Researcher: The target is a DUF484 family protein: MNDREVAEYLLANPEFFVEHAETLATIRLANPHGKAAVSLQERQMEMLRDKNKHLERRLAELLRYGHENDSIASKFNRWTIRVMAERDPYALPRTIAGGLRDVFDVPQAALRVWDVAEPYAQADFARHVSEEVRIFAGSLSTPYCGANTGFEAAQWLAQMAGASNGAGNPATNPATSATDDPSAASSETAQTTESIALLALRDPEGAEDAPTFGLLVMGSSDPRRFHEGMATDFLTQIGALASAALSRLLPR

The starting minibinder is: QDDVFEDMIEVLKELIKSASDDDDDAAEEAEELLEQIAELFKSGDFEEAIEILRRLIDRIIDTVPPDDPNYNRLLNFLYMLEFFLKQQAASN

Predicted starting complex, target first:
């Protein structure tokens, strides 16, 4: 009879422990911590305490992961609602980039598109994209993260930096003082772009190898914000939603 | 992705010619490395292609003056090709 068969018998026949209590009381087990032998009941209590400690650690771990996932999902939902609520196709790029800044605390965000339907082709967000950028966007199967080595897309960040500021104009206060004249209005030029993320935009209804129609750039003055080794799964989801939203700009 | 790779190679050939205007030997050597990269790409040897590409990058840094108007364009596009090849290697 092997150990497995004995264990199966005991699990199937719990009355054995009741009927042979005196035999069980005389059995001594080796203590795994080097102490004197212990009763079966003491051993069971140690095992249950160890199992409880393990379960408590697992529970704490699951609660931490659940809290982190809820926060990210909540931000993504808020951004998605803002993007879906945007009814003006000419405002859509600004709404997408502004939401990345406001909801996800991305320091800098911008995008441009190409090969869009004729009414949109003259918009600022659809112009001045080099062939080099189009070719690179086509090469992206995953988001690019790394140092800003002088990418053309980094120049787009300065042009869209003020898009989210228009609603809170301090000048709506009465002209209370000329000394409040904001020569500080030039402070927006102090930002540098040390790291960037680049996300290709692709028609979600297109073939798997369909050409790209845009590029989304996020930037930061912190070189570690978008570092080369970071996980990009969340950035891929951002790119997918932006692609779906902007696809209404594509020709029919 | 063969069409995208060919487009990137074509851009790099033009940039190398523009940046190496005065030095036919340097341009020829750079184009030989680029042809090795293309051959390795077609045979699926992406990690070896990345090694040759890093040699090409070092070569460009050593031979093209930093004030050449094409220096940054060339290096940035070489880094773009490196990222492309890394994506290909990871998908295999």

Modeller: Every structure and binding outcome here is computed rather than measured.

Researcher: Would the binder bind better or worse after Y79P?

Modeller: Neither, it should be similar. On binder helix 4, Y79 rests against the target's T149, which proline only grazes, while binder V11 gains contact with target E132. The ring seems dispensable, but we keep the starting design.

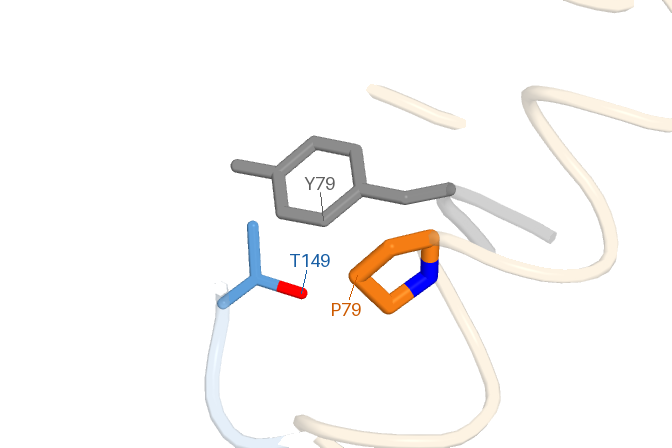
Y79P beside target T149, with the old side chain gray, the new one orange and target residues blue. These views use one predicted model apiece and draw its polar contacts as dashes; the text goes by what most predictions agree on, which may be fewer bonds.

Researcher: Does F84Y strengthen or weaken the complex?

Modeller: Neither, by prediction. Both rings lie against the target's S139 from helix 4, and the added hydroxyl finds no hydrogen bond there. F84 stays.

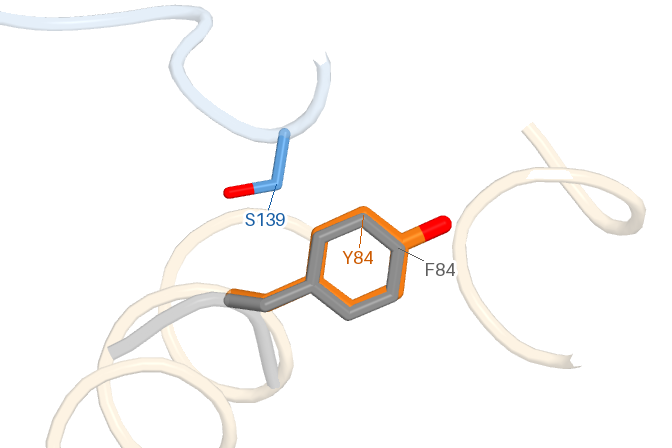
F84Y beside target S139.

Researcher: Explain what F77E does to binding.

Modeller: It is predicted to impair it. F77, on helix 4, packs against the target's E132, whereas glutamate hardly reaches it and probably suffers from their like charges. Binder V11 picks up E132, but binder M8 loses target S139. We keep F77.

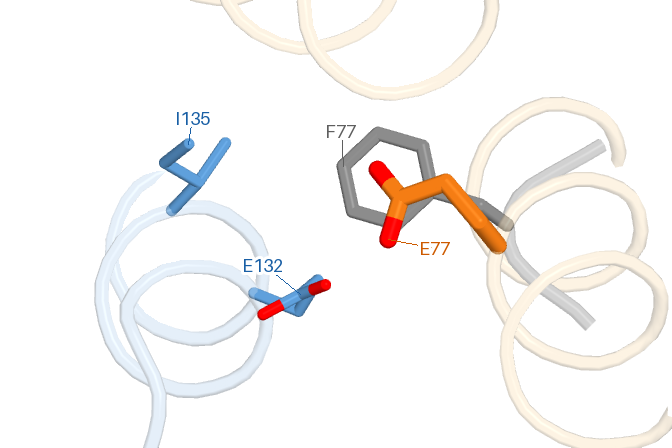
F77E with target E132 and I135.

Researcher: How does the V11I mutant fare against the working design?

Modeller: About equally, in the model. V11, on helix 1, only brushes the target's E132 and I135. Isoleucine settles against both and E131, yet the extra contact brings no clear gain, so valine remains.

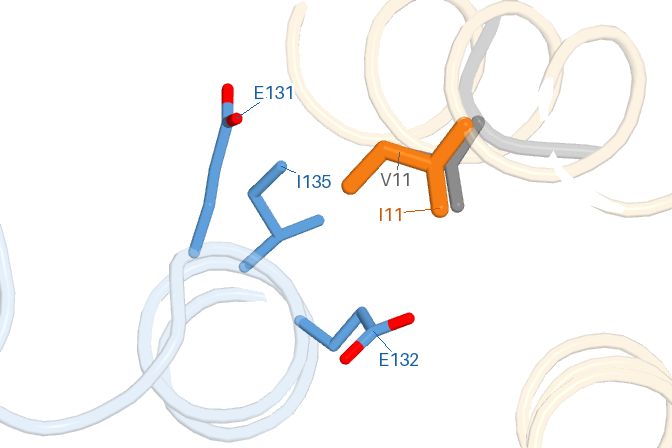
V11I with target E131, E132 and I135.

Researcher: Would binding be better or worse after N76Q+F83I?

Modeller: Better, the prediction says. Both sit on helix 4. The longer Q76 keeps the hydrogen bonds to target T149, moves a backbone bond from G150 to F151, and leans on G150. I83 keeps target Y144 and trades L140 for F136 and F151, perhaps fitting those aromatics more snugly. Binder M8 loses its contact with target S139, and binder Q87 its bond to that residue's backbone. Neither change can be credited alone, but the pair becomes the working design.

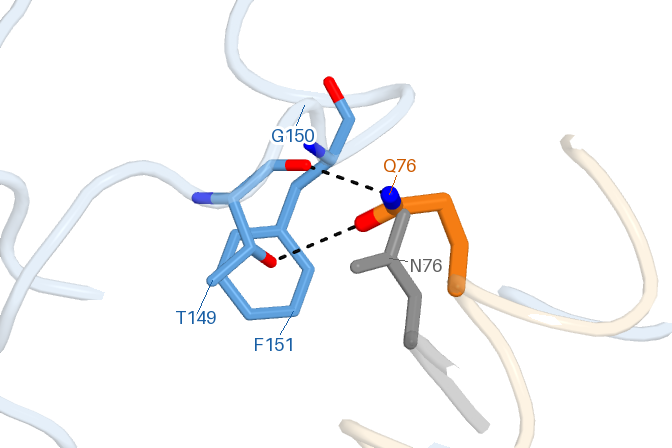
N76Q with target T149, G150 and F151.

Researcher: Does V4L strengthen or weaken the complex?

Modeller: It is expected to weaken it. V4, early in helix 1, touches the target's S139, and leucine reaches G138 as well. The contacts don't explain the loss, though the spot may suit a compact side chain. V4 stays.

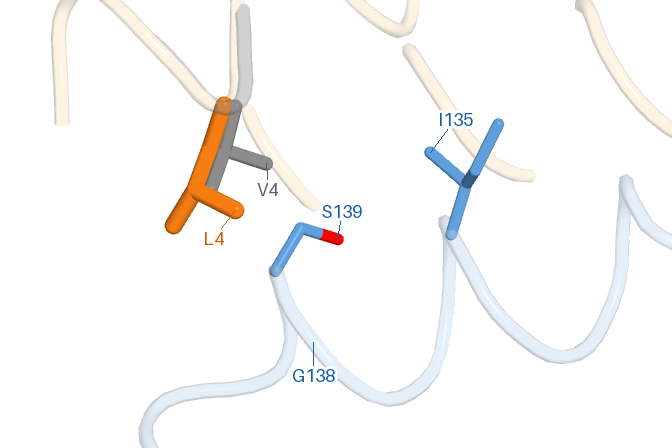
V4L with target I135, G138 and S139.

Researcher: What does L15F+F77L do to binding?

Modeller: It severely impairs predicted binding. Beforehand, L15 on helix 1 skims the target's E132 and F77 packs against it. The mutant has no reliable bound arrangement, so I can't describe new contacts or divide the blame. We drop both changes.

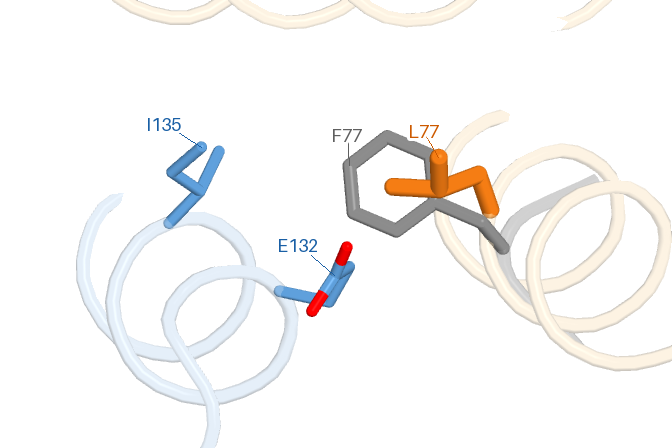
F77L with target E132 and I135.

Researcher: How does V11F+L15V fare?

Modeller: Far worse, as modelled, and its placement on the target is uncertain. Both original residues lie lightly against target E132, with V11 also near I135. This mutant and the previous one both replace L15, which might support the binder's fold, but neither isolates it. The working design stands.

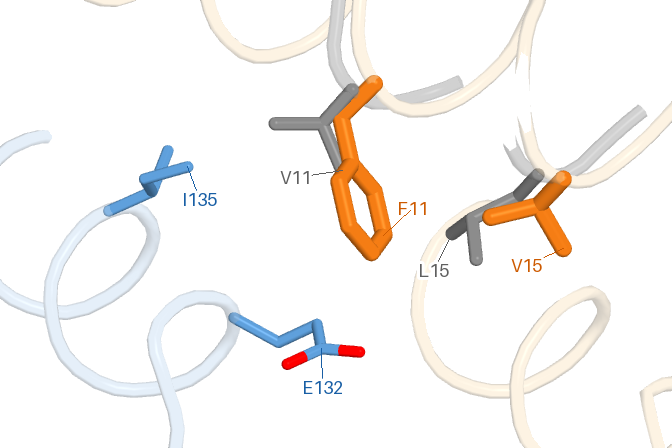
V11F+L15V with target E132 and I135.

Researcher: Better or worse binding after Y79I?

Modeller: Better, according to the prediction, so we carry it forward. Isoleucine packs against the target's T149, as tyrosine does. Binder M8 regains target S139, while binder Q76 loses its backbone bond to target F151 and binder K86 its salt bridge to target E228. These shifts don't clearly explain the gain. Isoleucine may simply fit threonine's methyl group better than a broad ring or a short proline.

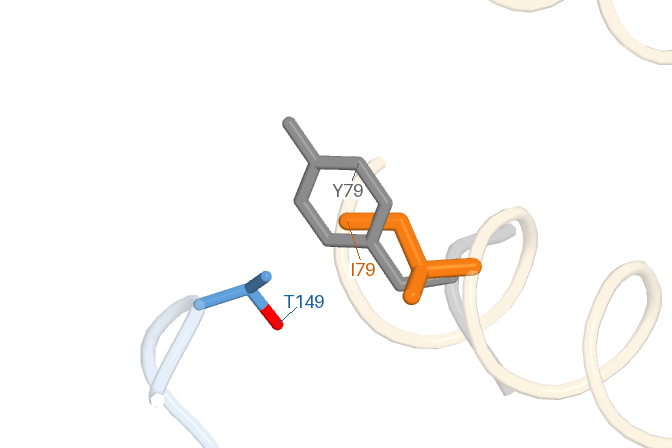
Y79I beside target T149.

Researcher: Does M8Y strengthen or weaken the complex?

Modeller: It strengthens the modelled complex. M8, on helix 1, only packs against the target's S139. Tyrosine adds a hydrogen bond to it and also covers I135, so a ring with a polar tip seems to suit this mixed patch. Binder V11 now contacts target E131, E132 and I135, while binder V4 loses G138. Y8 joins the working design.

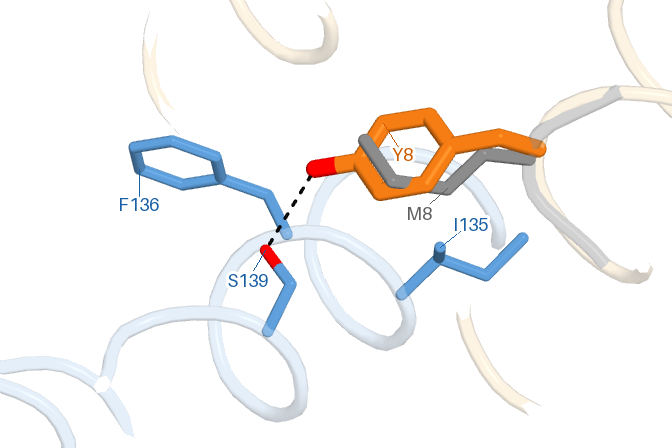
M8Y with target I135, F136 and S139.

Researcher: Explain what K42R+M80E does to binding.

Modeller: It leaves predicted binding about unchanged. Position 42, on helix 2, has no lasting target contact with either residue. On helix 4, E80 lies against the target's F136 and F151 just as M80 does, perhaps through the nonpolar stem of its side chain. Binder Q76 shifts its backbone bond from target T149 to G150 and touches F151. We adopt neither change.

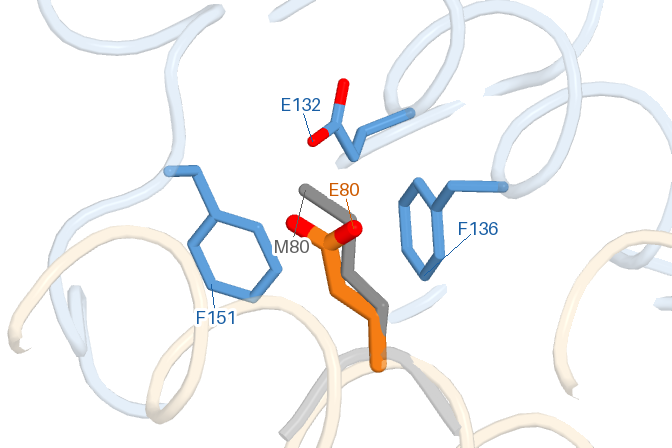
M80E with target E132, F136 and F151.

Researcher: How does V4D compare with the working design?

Modeller: It fares far worse in the prediction. Aspartate gives up valine's contact with the target's S139 and finds no stable partner, and binder V11 loses target E131. Together with V4L, this suggests the position needs something both small and nonpolar. We keep V4.

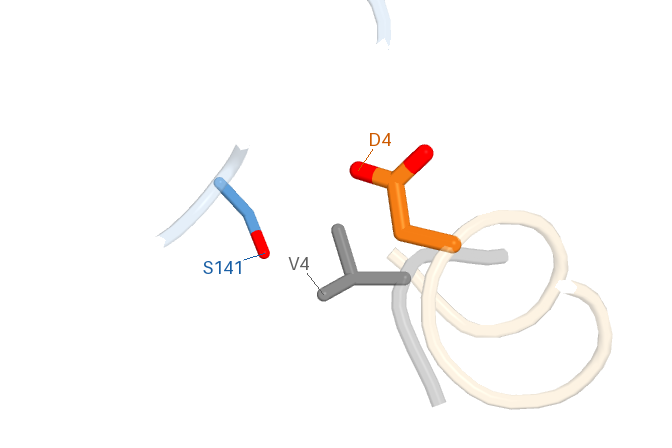
V4D with target S141, the old binder laid onto the new pose.

Researcher: Would the binder bind better or worse after N70Y?

Modeller: Neither, it should be much the same. Neither asparagine nor tyrosine holds a contact with the target from this part of helix 4, which probably explains the indifference. N70 remains.

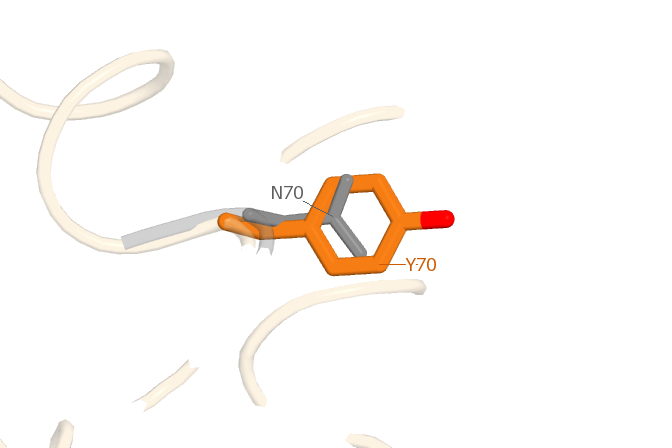
N70Y, with no target residue close enough to be drawn.

Researcher: Does V11R+T63N strengthen or weaken the complex?

Modeller: It is predicted to do neither. R11 keeps valine's contacts with the target's E131, E132 and I135 and forms salt bridges to both glutamates, while binder L15 and R73 gain packing against E132. Position 63, on helix 3, stays clear of the target. Water may compete with the bridges, offsetting their benefit. Neither change is kept.

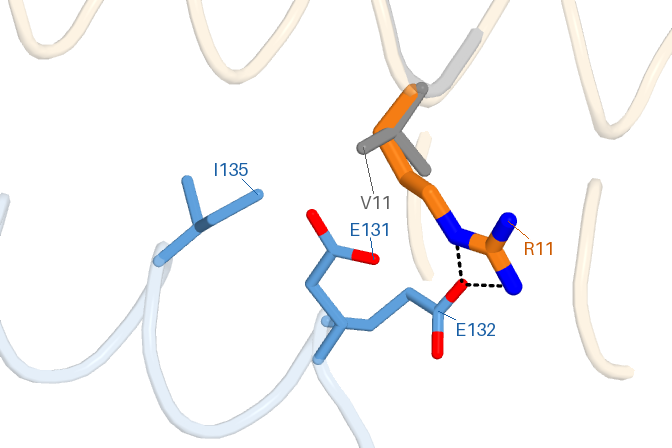
V11R with target E131, E132 and I135.

Researcher: Which design is best overall?

Modeller: The one carrying M8Y+N76Q+Y79I+F83I, which has a confidently modelled interface and is predicted to bind far better than the start: QDDVFEDYIEVLKELIKSASDDDDDAAEEAEELLEQIAELFKSGDFEEAIEILRRLIDRIIDTVPPDDPNYNRLLQFLIMLEIFLKQQAASN

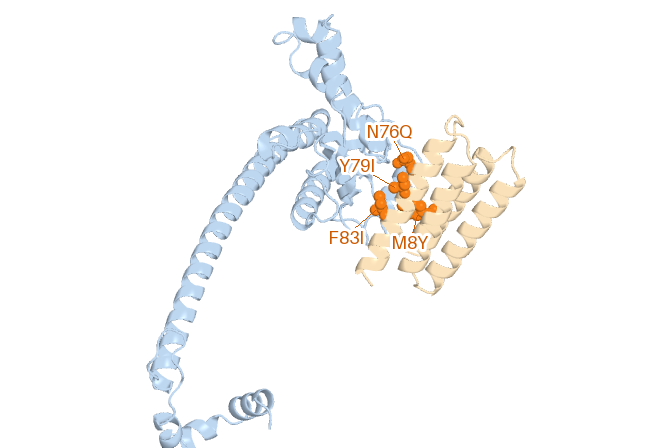
The final complex, with the target pale blue, the binder pale orange and side chains that differ from the start as orange spheres.

Researcher: What does this target want from a binder?

Modeller: The predictions favor close nonpolar packing from binder helices 1 and 4, edged with hydrogen bonds. Against the target's helix, they favor a small valine at 4, tyrosine at 8 for I135 and S139, and phenylalanine at 77 for E132 and I135. Binder D7, V11 and F84 add packing, and R73 pairs with target E132.

Binder M80 and I83 cover the target's aromatic patch around F136 and F151, and isoleucine at 79 suits T149. The binder's glutamines supply hydrogen bonds, Q76 to target T149 and Q87 to S141 and T142, although Q76 and I83 are supported only as a pair.

The predictions argue against acids at binder positions 4 and 77, against leucine at 4 and, less certainly, against replacing L15. Extra contacts or salt bridges from position 11 bring no clear predicted gain.